# A helical minibinder against BamE, substitution by substitution

A methionine in a loop between two strands was the landmark of this site on BamE, an outer membrane protein assembly factor from Zoogloea sp. Both helices of the starting 63-residue minibinder met that methionine, while the binder's N-terminal tail paired with a target strand. All structures and binding effects described here were calculated, with none measured at the bench.

Target sequence: MRRLFSLFAATLTVAGLAACDAVTLNELKPGISTGYEVRDKLGKPGIEWRNDDGSVTWEYTRQPEGTECFMVTVGPDNVLKSIENVLTPQNFARVQAGWTKDQVRRLLGKPRSVQVFAMKKEEVWDWRLPPEVSAEVFFNIHFGENGQVSTTSRTVQPQR

Starting binder: HVLTPRDWFQYYIDEFERMLGEVAREARREGGLTPRVRRKLAKKLRRFVADFMTLVRRYFGPR

Here is the predicted structure of the unmutated complex.
């Protein structure tokens, strides 16, 4: 059951994921565009992080259906500084054992799913990545009982 | 390291087998399947079923 507003939101998301995101993001110009323009074009962010230098970073995830998560940084002067997809090999390599859930959320954004495993006593977060040929790919972070990263992995799943 | 859905299921099956070995050793130390060892086994079985069903939902449930 998808409600009427969910059908509308899902339709806009699908239409916007590949082509509209590229056009919309190209219209936002670092050093020129304002935080107003960011919110006008991208909508309400999932979360706001305040940075030490007075800038703010807004999370615009395309999870769970998409394969990207954009972090948009706006300076204290309300001018756009950067737009970055954070789901990259460079960022995955930065994740270390002992990191907290907040550190992971700040780096990679909201996960696609959170699964708790009672026997293994772990919590696994995953993010959808671009598919490889006919296989779905996910990046996983395993959190131990202490709520800290213990390891990372990738899942490669043939499409159903 | 890279995991397929089969690798995820096998990972949890292997851990369950290791856990059964631990319970078996405990039963030998206590002289058999005492009520305490049986309760511990039942609890671990319930946890395994829960995790197994989580994997089933993840890989064979709705997207």
């Amino acid at each position: 059951m998808r409600r009427l507003f969910s059908l509308f939101a899902a339709t806009l998301t699908v239409a916007g994921l590949a082509a509209c995101d590229a056009v919309t993001l190209n219209e936002l110009k670092p050093g020129i565009s304002t935080g107003y323009e960011v919110r006008d074009k991208l909508g309400k962010p999932g979360i706001e992080w305040r940075n030490d230098d007075g800038s703010v970073t807004w999370e615009y995830t395309r999870q769970p259906e998409g394969t990207e998560c954009f972090m948009v940084t706006v300076g204290p002067d309300n001018v756009l500084k950067s737009i970055e997809n954070v789901l990259t090999p460079q960022n995955f390599a930065r994740v270390q054992a002992g990191w907290t859930k907040d550190q992971v959320r700040r780096l990679l954004g909201k996960p696609r799913s959170v699964q708790v495993f009672a026997m293994k006593k772990e919590e696994v977060w995953d993010w959808r990545l671009p598919p490889e040929v006919s296989a779905e790919v996910f990046f996983n972070i395993h959190f131990g009982e202490n709520g800290q990263v213990s390891t990372t992995s990738r899942t490669v799943q043939p499409q159903r | 390291h890279v995991l397929t859905p089969r690798d995820w299921f096998q990972y949890y099956i292997d851990e369950f087998e290791r856990m059964l070995g631990e319970v078996a050793r405990e039963a030998r130390r206590e002289g058999g399947l005492t009520p305490r060892v049986r309760r511990k086994l039942a609890k671990k079985l319930r946890r395994f079923v829960a995790d197994f069903m989580t994997l089933v939902r993840r890989y064979f449930g709705p997207r």

Below, positions up to 63 belong to the binder and those above 100 to the target. Each step made two substitutions in the incumbent, the best design so far, and was judged against it.

## Step 1: H1Y and F16H

In the tail, H1 lay against S153 and shared a backbone hydrogen bond with R154, while F16 in the first helix touched the loop methionine, M119. The pair was computed to be unfavorable, and the starting design stayed. The variant could not be placed reliably on the target, so its contacts offered no explanation.

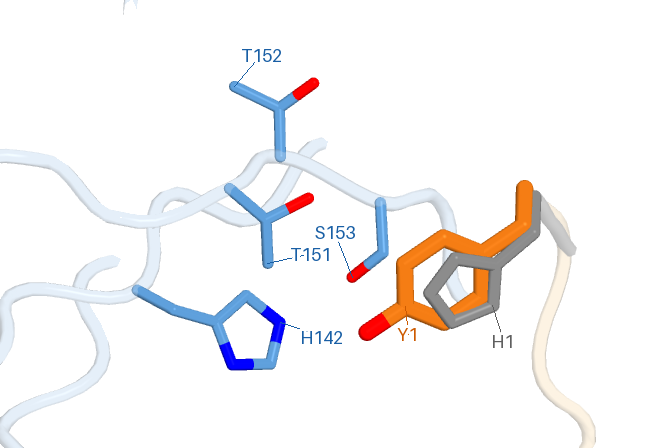
H1Y near target H142, T152 and S153, with the old side chain gray, the new one orange and target residues blue. Only one of the repeated predictions is pictured each time, with dashes for its possible hydrogen bonds; the text follows the consensus of the predictions, so the two can differ.

## Step 2: Y12V and M19Q

Both positions were in the first helix. Y12 rested on F117, M119 and K120 and hydrogen-bonded to E122, whereas M19 had no consistent partner. The substitutions were predicted to stabilize the complex greatly, and both were kept.

V12 still touched F117 and M119, and Q19 met M119 and hydrogen-bonded to its backbone. W8 now reached F117 and Y11 reached E122, although T54, R58 and Y59 each lost a contact. A smaller residue may have let its neighbors settle while the amide added a polar anchor, but the two effects were not separated.

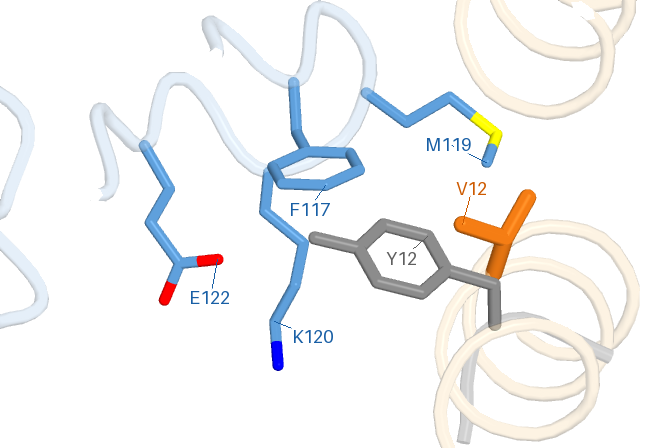
Y12V beside target F117, M119, K120 and E122.

## Step 3: V2Q and R58Y

V2 in the tail touched V156. R58, in the second helix, formed a salt bridge with D126 and a hydrogen bond with S113, but sat near the positive R112. The variant was about level by the score, so the incumbent stood.

Q2 added a hydrogen bond to R154, and Y58 hydrogen-bonded to R112 and lay against it and Q115. Relief of charge repulsion may have offset the lost salt bridge.

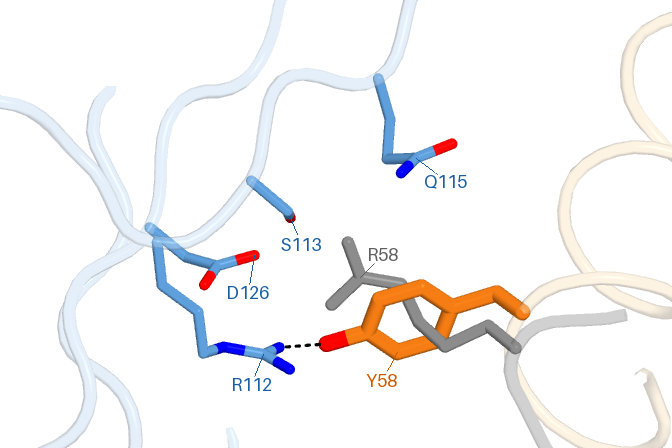
R58Y among target R112, S113, Q115 and D126.

## Step 4: L3F and R47D

L3 paired through its backbone with R154 and V156, and R47 in the second helix touched A118. This variant was superior by the score and became the incumbent.

F3 preserved the pairing and added packing against S153, while D47 touched both A118 and M119. The ring may have covered the strand better, and an acid may have suited the lysine-bearing target loop better than arginine did. Either could have supplied the gain.

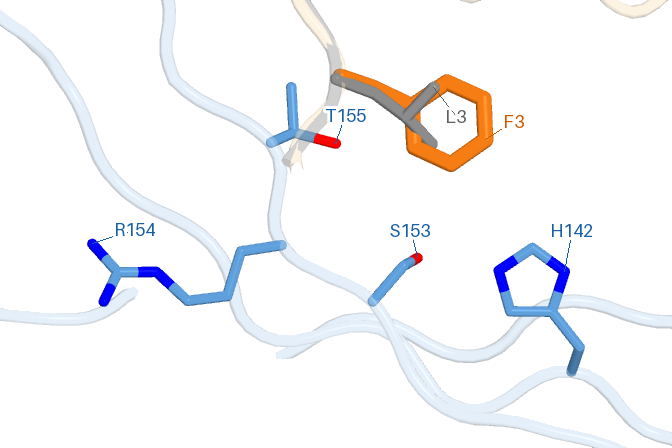
L3F near target H142, S153, R154 and T155.

## Step 5: F16Y and R58L

F16 leaned on M119, and R58 engaged S113, Q115 and D126 close to R112. The changes were computed to be roughly neutral and were not retained.

Y16 held on to M119, suggesting room for a hydroxyl, while L58 touched only Q115. Again, giving up both the arginine's salt bridge and its repulsion seemed to cost little.

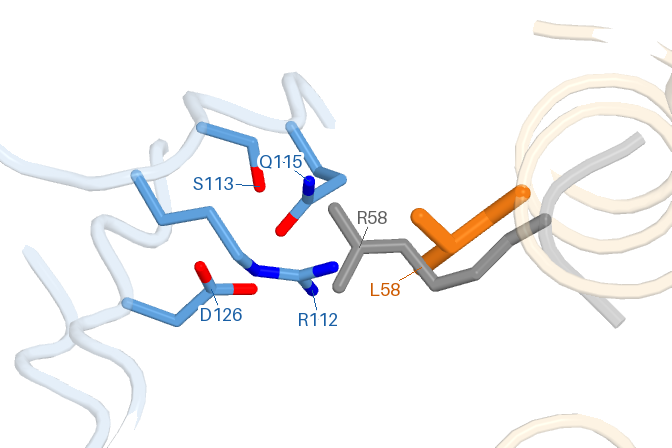
R58L with target R112, S113, Q115 and D126.

## Step 6: F3L and L55K

F3 lay on S153 within the paired tail, and L55 in the second helix covered F117. These substitutions were predicted to destabilize the complex severely and were dropped.

No dependable binding arrangement emerged. Since earlier designs had docked with leucine at position 3, suspicion fell mainly on K55, which would have put a charge where a hydrocarbon side chain had met the aromatic ring.

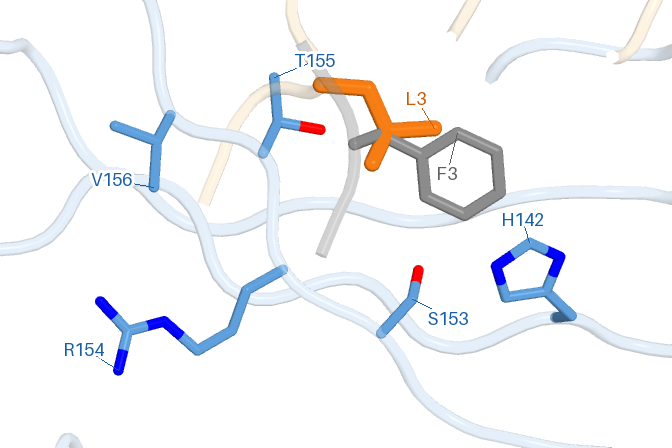
F3L near target S153, R154 and V156, with the variant laid onto the earlier design's pose.

## Step 7: P5R and F48W

P5, early in the first helix, touched Q157, and F48 in the second helix rested against M119. The result was inferior by the score, leaving the incumbent in place.

R5 made a backbone hydrogen bond with Q157, and W48 still touched M119. However, D47 and D51 lost their packing against M119, and Y11 lost its hydrogen bond to K120. The larger ring may have disturbed the fit around the loop, or the helix may have missed proline's rigidity.

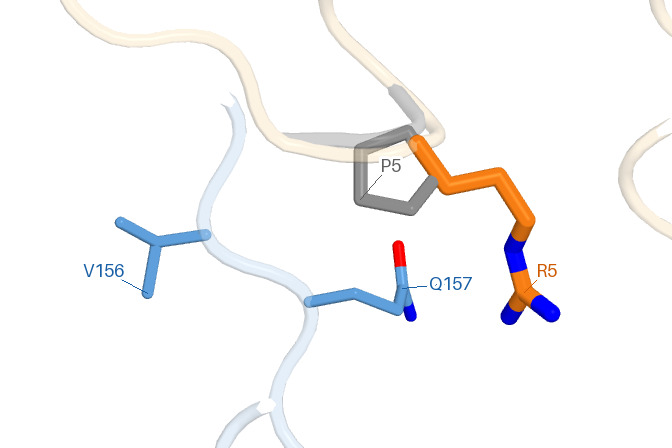
P5R beside target V156 and Q157.

## Step 8: D47T and Y59W

D47 touched A118 and M119, while Y59, late in the second helix, had a backbone hydrogen bond with R160. Predicted stability hardly moved, and neither substitution was kept.

W59 spread over F138, T155 and Q157, and R58 also reached F138, but T47 touched only A118. The extra aromatic packing either added little or was offset by the loss of the aspartate.

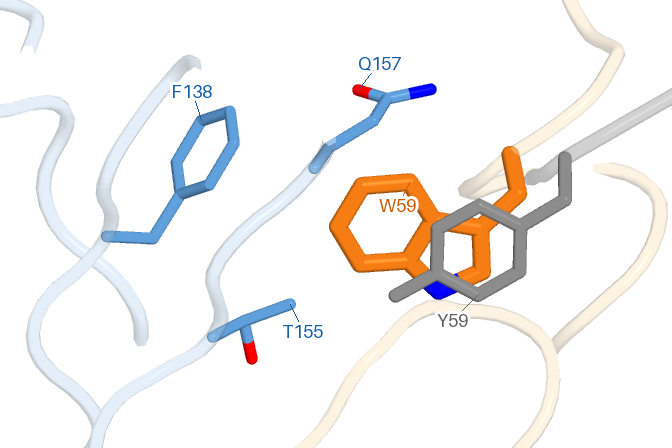
Y59W with target F138, T155 and Q157.

## Step 9: T4K and L55E

T4 in the tail only grazed V156, whereas L55 sat on F117. The combination was computed to be unfavorable and was set aside.

K4 remained peripheral. E55 still touched F117 and hydrogen-bonded to Q115, and polar contacts appeared elsewhere, though W8 lost V124. Stripping water from a charge beside F117 probably cost more than these bonds returned, a reading that also fitted the lysine in step 6.

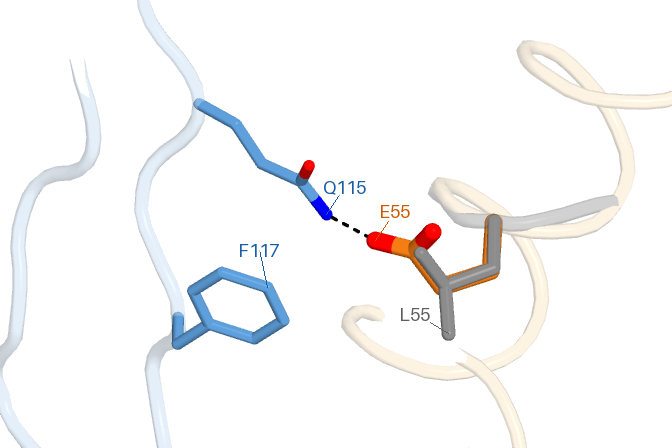
L55E beside target Q115 and F117.

## Step 10: D51L and F60Y

From the second helix, D51 nestled against F117, A118 and M119 and hydrogen-bonded to the backbone of the latter two. F60 merely brushed R160. The variant was far inferior by the score, and the incumbent held.

Its position on the target was uncertain. A carboxylate can accept hydrogen bonds from backbone amides and leucine cannot, which made D51L the likelier cause.

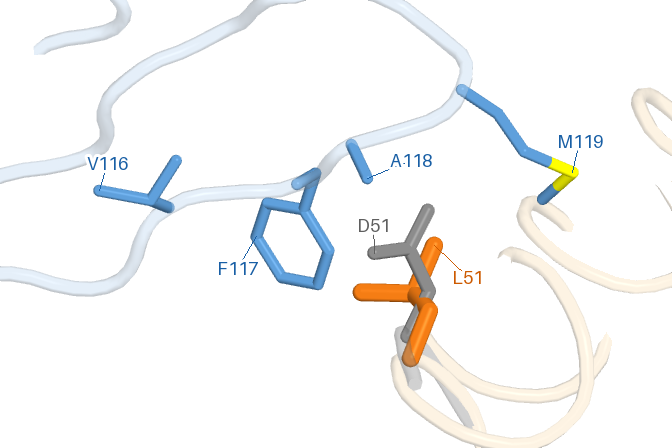
D51L near target F117, A118 and M119, with the variant superimposed on the earlier design's pose.

## Step 11: P5H and F48L

P5 lay against Q157, and the F48 ring against M119. Replacing them was predicted to destabilize the complex, so both stayed.

H5 touched Q157 and made a backbone hydrogen bond with it, L48 kept contact with M119, and Y11 gained a bond to H142. These contacts did not explain the decline. Together with step 7, it suggested a preference for proline at 5, phenylalanine at 48, or both.

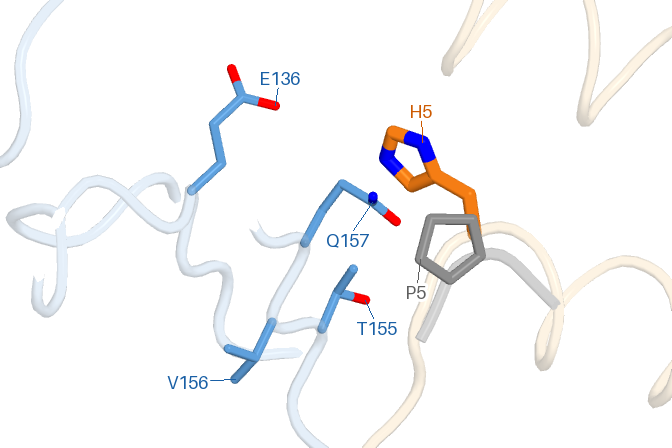
P5H near target E136, T155, V156 and Q157.

## Step 12: Y11K and D51I

Y11 in the first helix touched and hydrogen-bonded to K120 and E122, while D51 held the backbone of A118 and M119. This pair was computed to be strongly unfavorable and was discarded.

The model gave no trustworthy placement. Isoleucine, like leucine, could not have replaced the aspartate's hydrogen bonds, although K11 may have contributed to the loss.

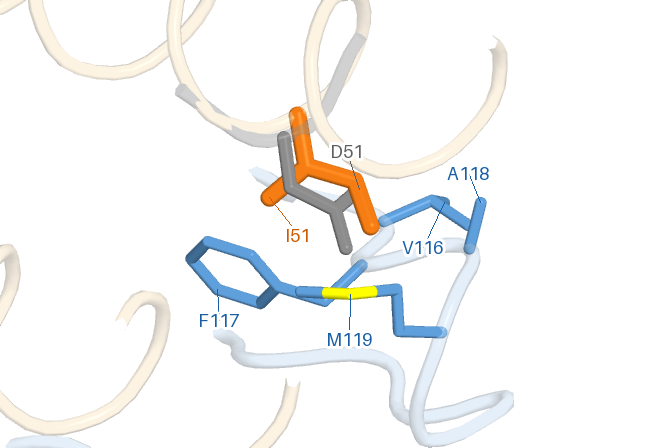
D51I by target F117, A118 and M119, with the variant overlaid on the earlier design's pose.

## Step 13: V2Q and T54L

V2 rested on V156, and T54 in the second helix on Q115. By the score the variant was essentially tied with the incumbent, which remained.

Q2 touched V156, this time without bonding to R154, and L54 only skimmed Q115 and V116. Neither position appeared very demanding.

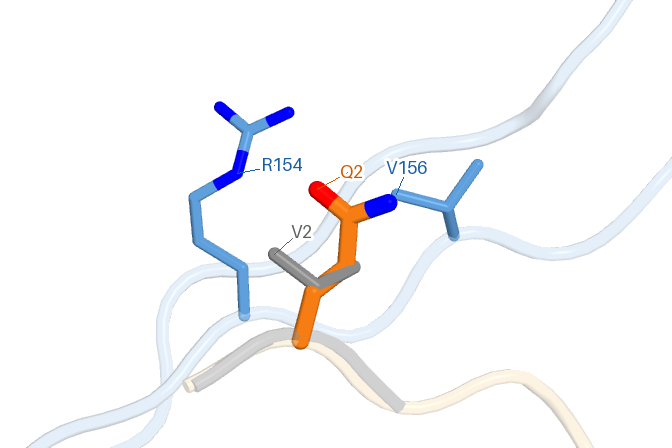
V2Q beside target R154 and V156.

## Step 14: Y11R and Y59F

Y11 was hydrogen-bonded to K120 and E122, and Y59 had its backbone bond with R160. The substitutions were predicted to stabilize the complex and were carried forward.

R11 formed a salt bridge with E122, despite lying against the positive K120, and F59 settled onto T155 and Q157. E15 gained a salt bridge with K120, T54 reached F117 and R58 reached F138, while D47 lost M119. Complementary charges, better aromatic packing or both could have accounted for the improvement.

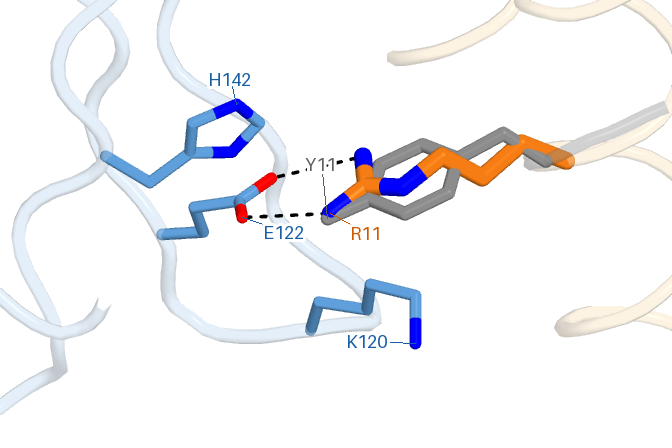
Y11R with target K120, E122 and H142.

## Step 15: E15W and Q19D

In the first helix, E15 touched M119 and formed a salt bridge with K120, and Q19 hydrogen-bonded to the M119 backbone. The computed effect was close to neutral, and the incumbent was unchanged.

W15 lay across F117, M119 and K120, while D19 scarcely reached M119. V12 picked up M119, and R11 was no longer close to K120. Added packing and reduced repulsion may have compensated for the lost polar bonds.

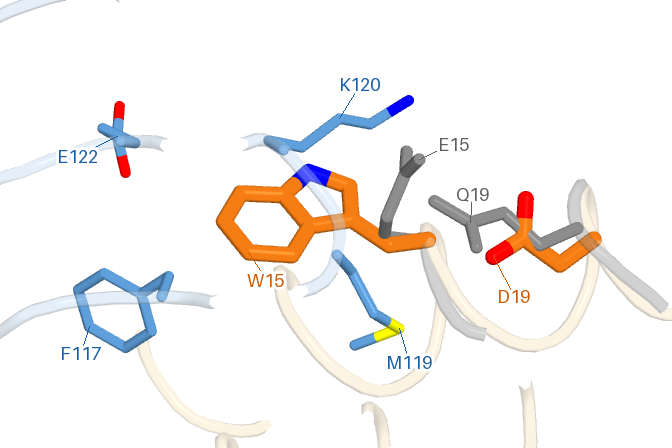
E15W and Q19D near target F117, M119, K120 and E122.

## Step 16: F48Y and D51Y

F48 flanked M119, and one helical turn away D51 bonded to the loop backbone. The variant was far inferior by the score and was not adopted.

It had no reliable docked structure. Tyrosine at 51 probably fitted poorly where a short carboxylate had sat, though the added hydroxyl at 48 could not be excluded as a cause.

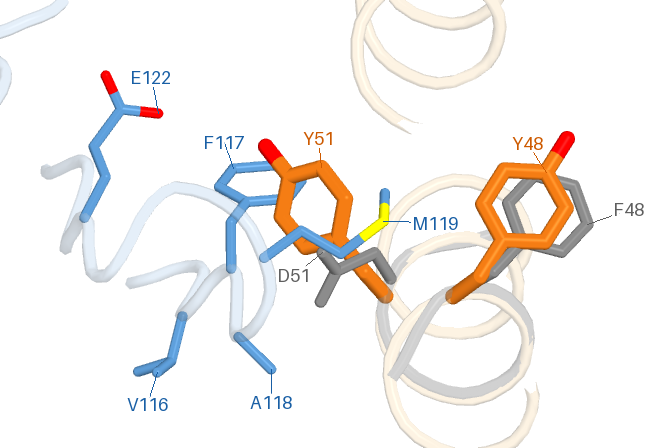
D51Y and F48Y near target F117, A118, M119 and E122, with the variant placed on the earlier design's pose.

## What this target wants from a binder

The best design came from step 14. It carried L3F, Y11R, Y12V, M19Q, R47D and Y59F, was far superior to the start by the score, and had a confidently predicted interface.

Final binder: HVFTPRDWFQRVIDEFERQLGEVAREARREGGLTPRVRRKLAKKLRDFVADFMTLVRRFFGPR

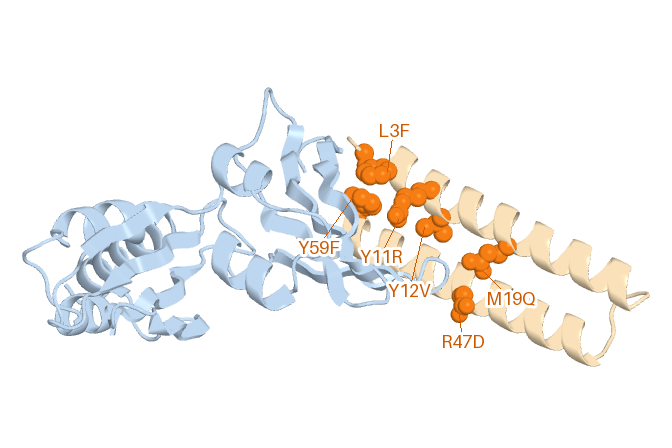
The final complex, with the target pale blue, the binder pale orange and side chains that differ from the start as orange spheres.

The predictions favored a binder that surrounded target F117 and M119 with nonpolar side chains while hydrogen-bonding to the adjacent backbone. W8, V12 and L55 covered F117, and F16 and F48 flanked M119. W8, which also met V124, H142 and T155, was never varied. The clearest preference was for aspartate at 51: every variant that replaced it fell sharply, although each carried a second substitution.

Around this core, the favored design paired its tail backbone with R154 and V156, laid F3 on S153 and F59 on T155 and Q157, and matched R11 to E122 and E15 to K120. The gains came as pairs: a small residue at 12 with an amide at 19, a ring at 3 with an acid at 47, and arginine at 11 with phenylalanine at 59. Positions 2, 54 and 58 appeared tolerant.

The predictions argued against hydrophobic or aromatic residues at 51, a charge of either sign at 55, and the joint replacements tried for P5 and F48 or for H1 and F16.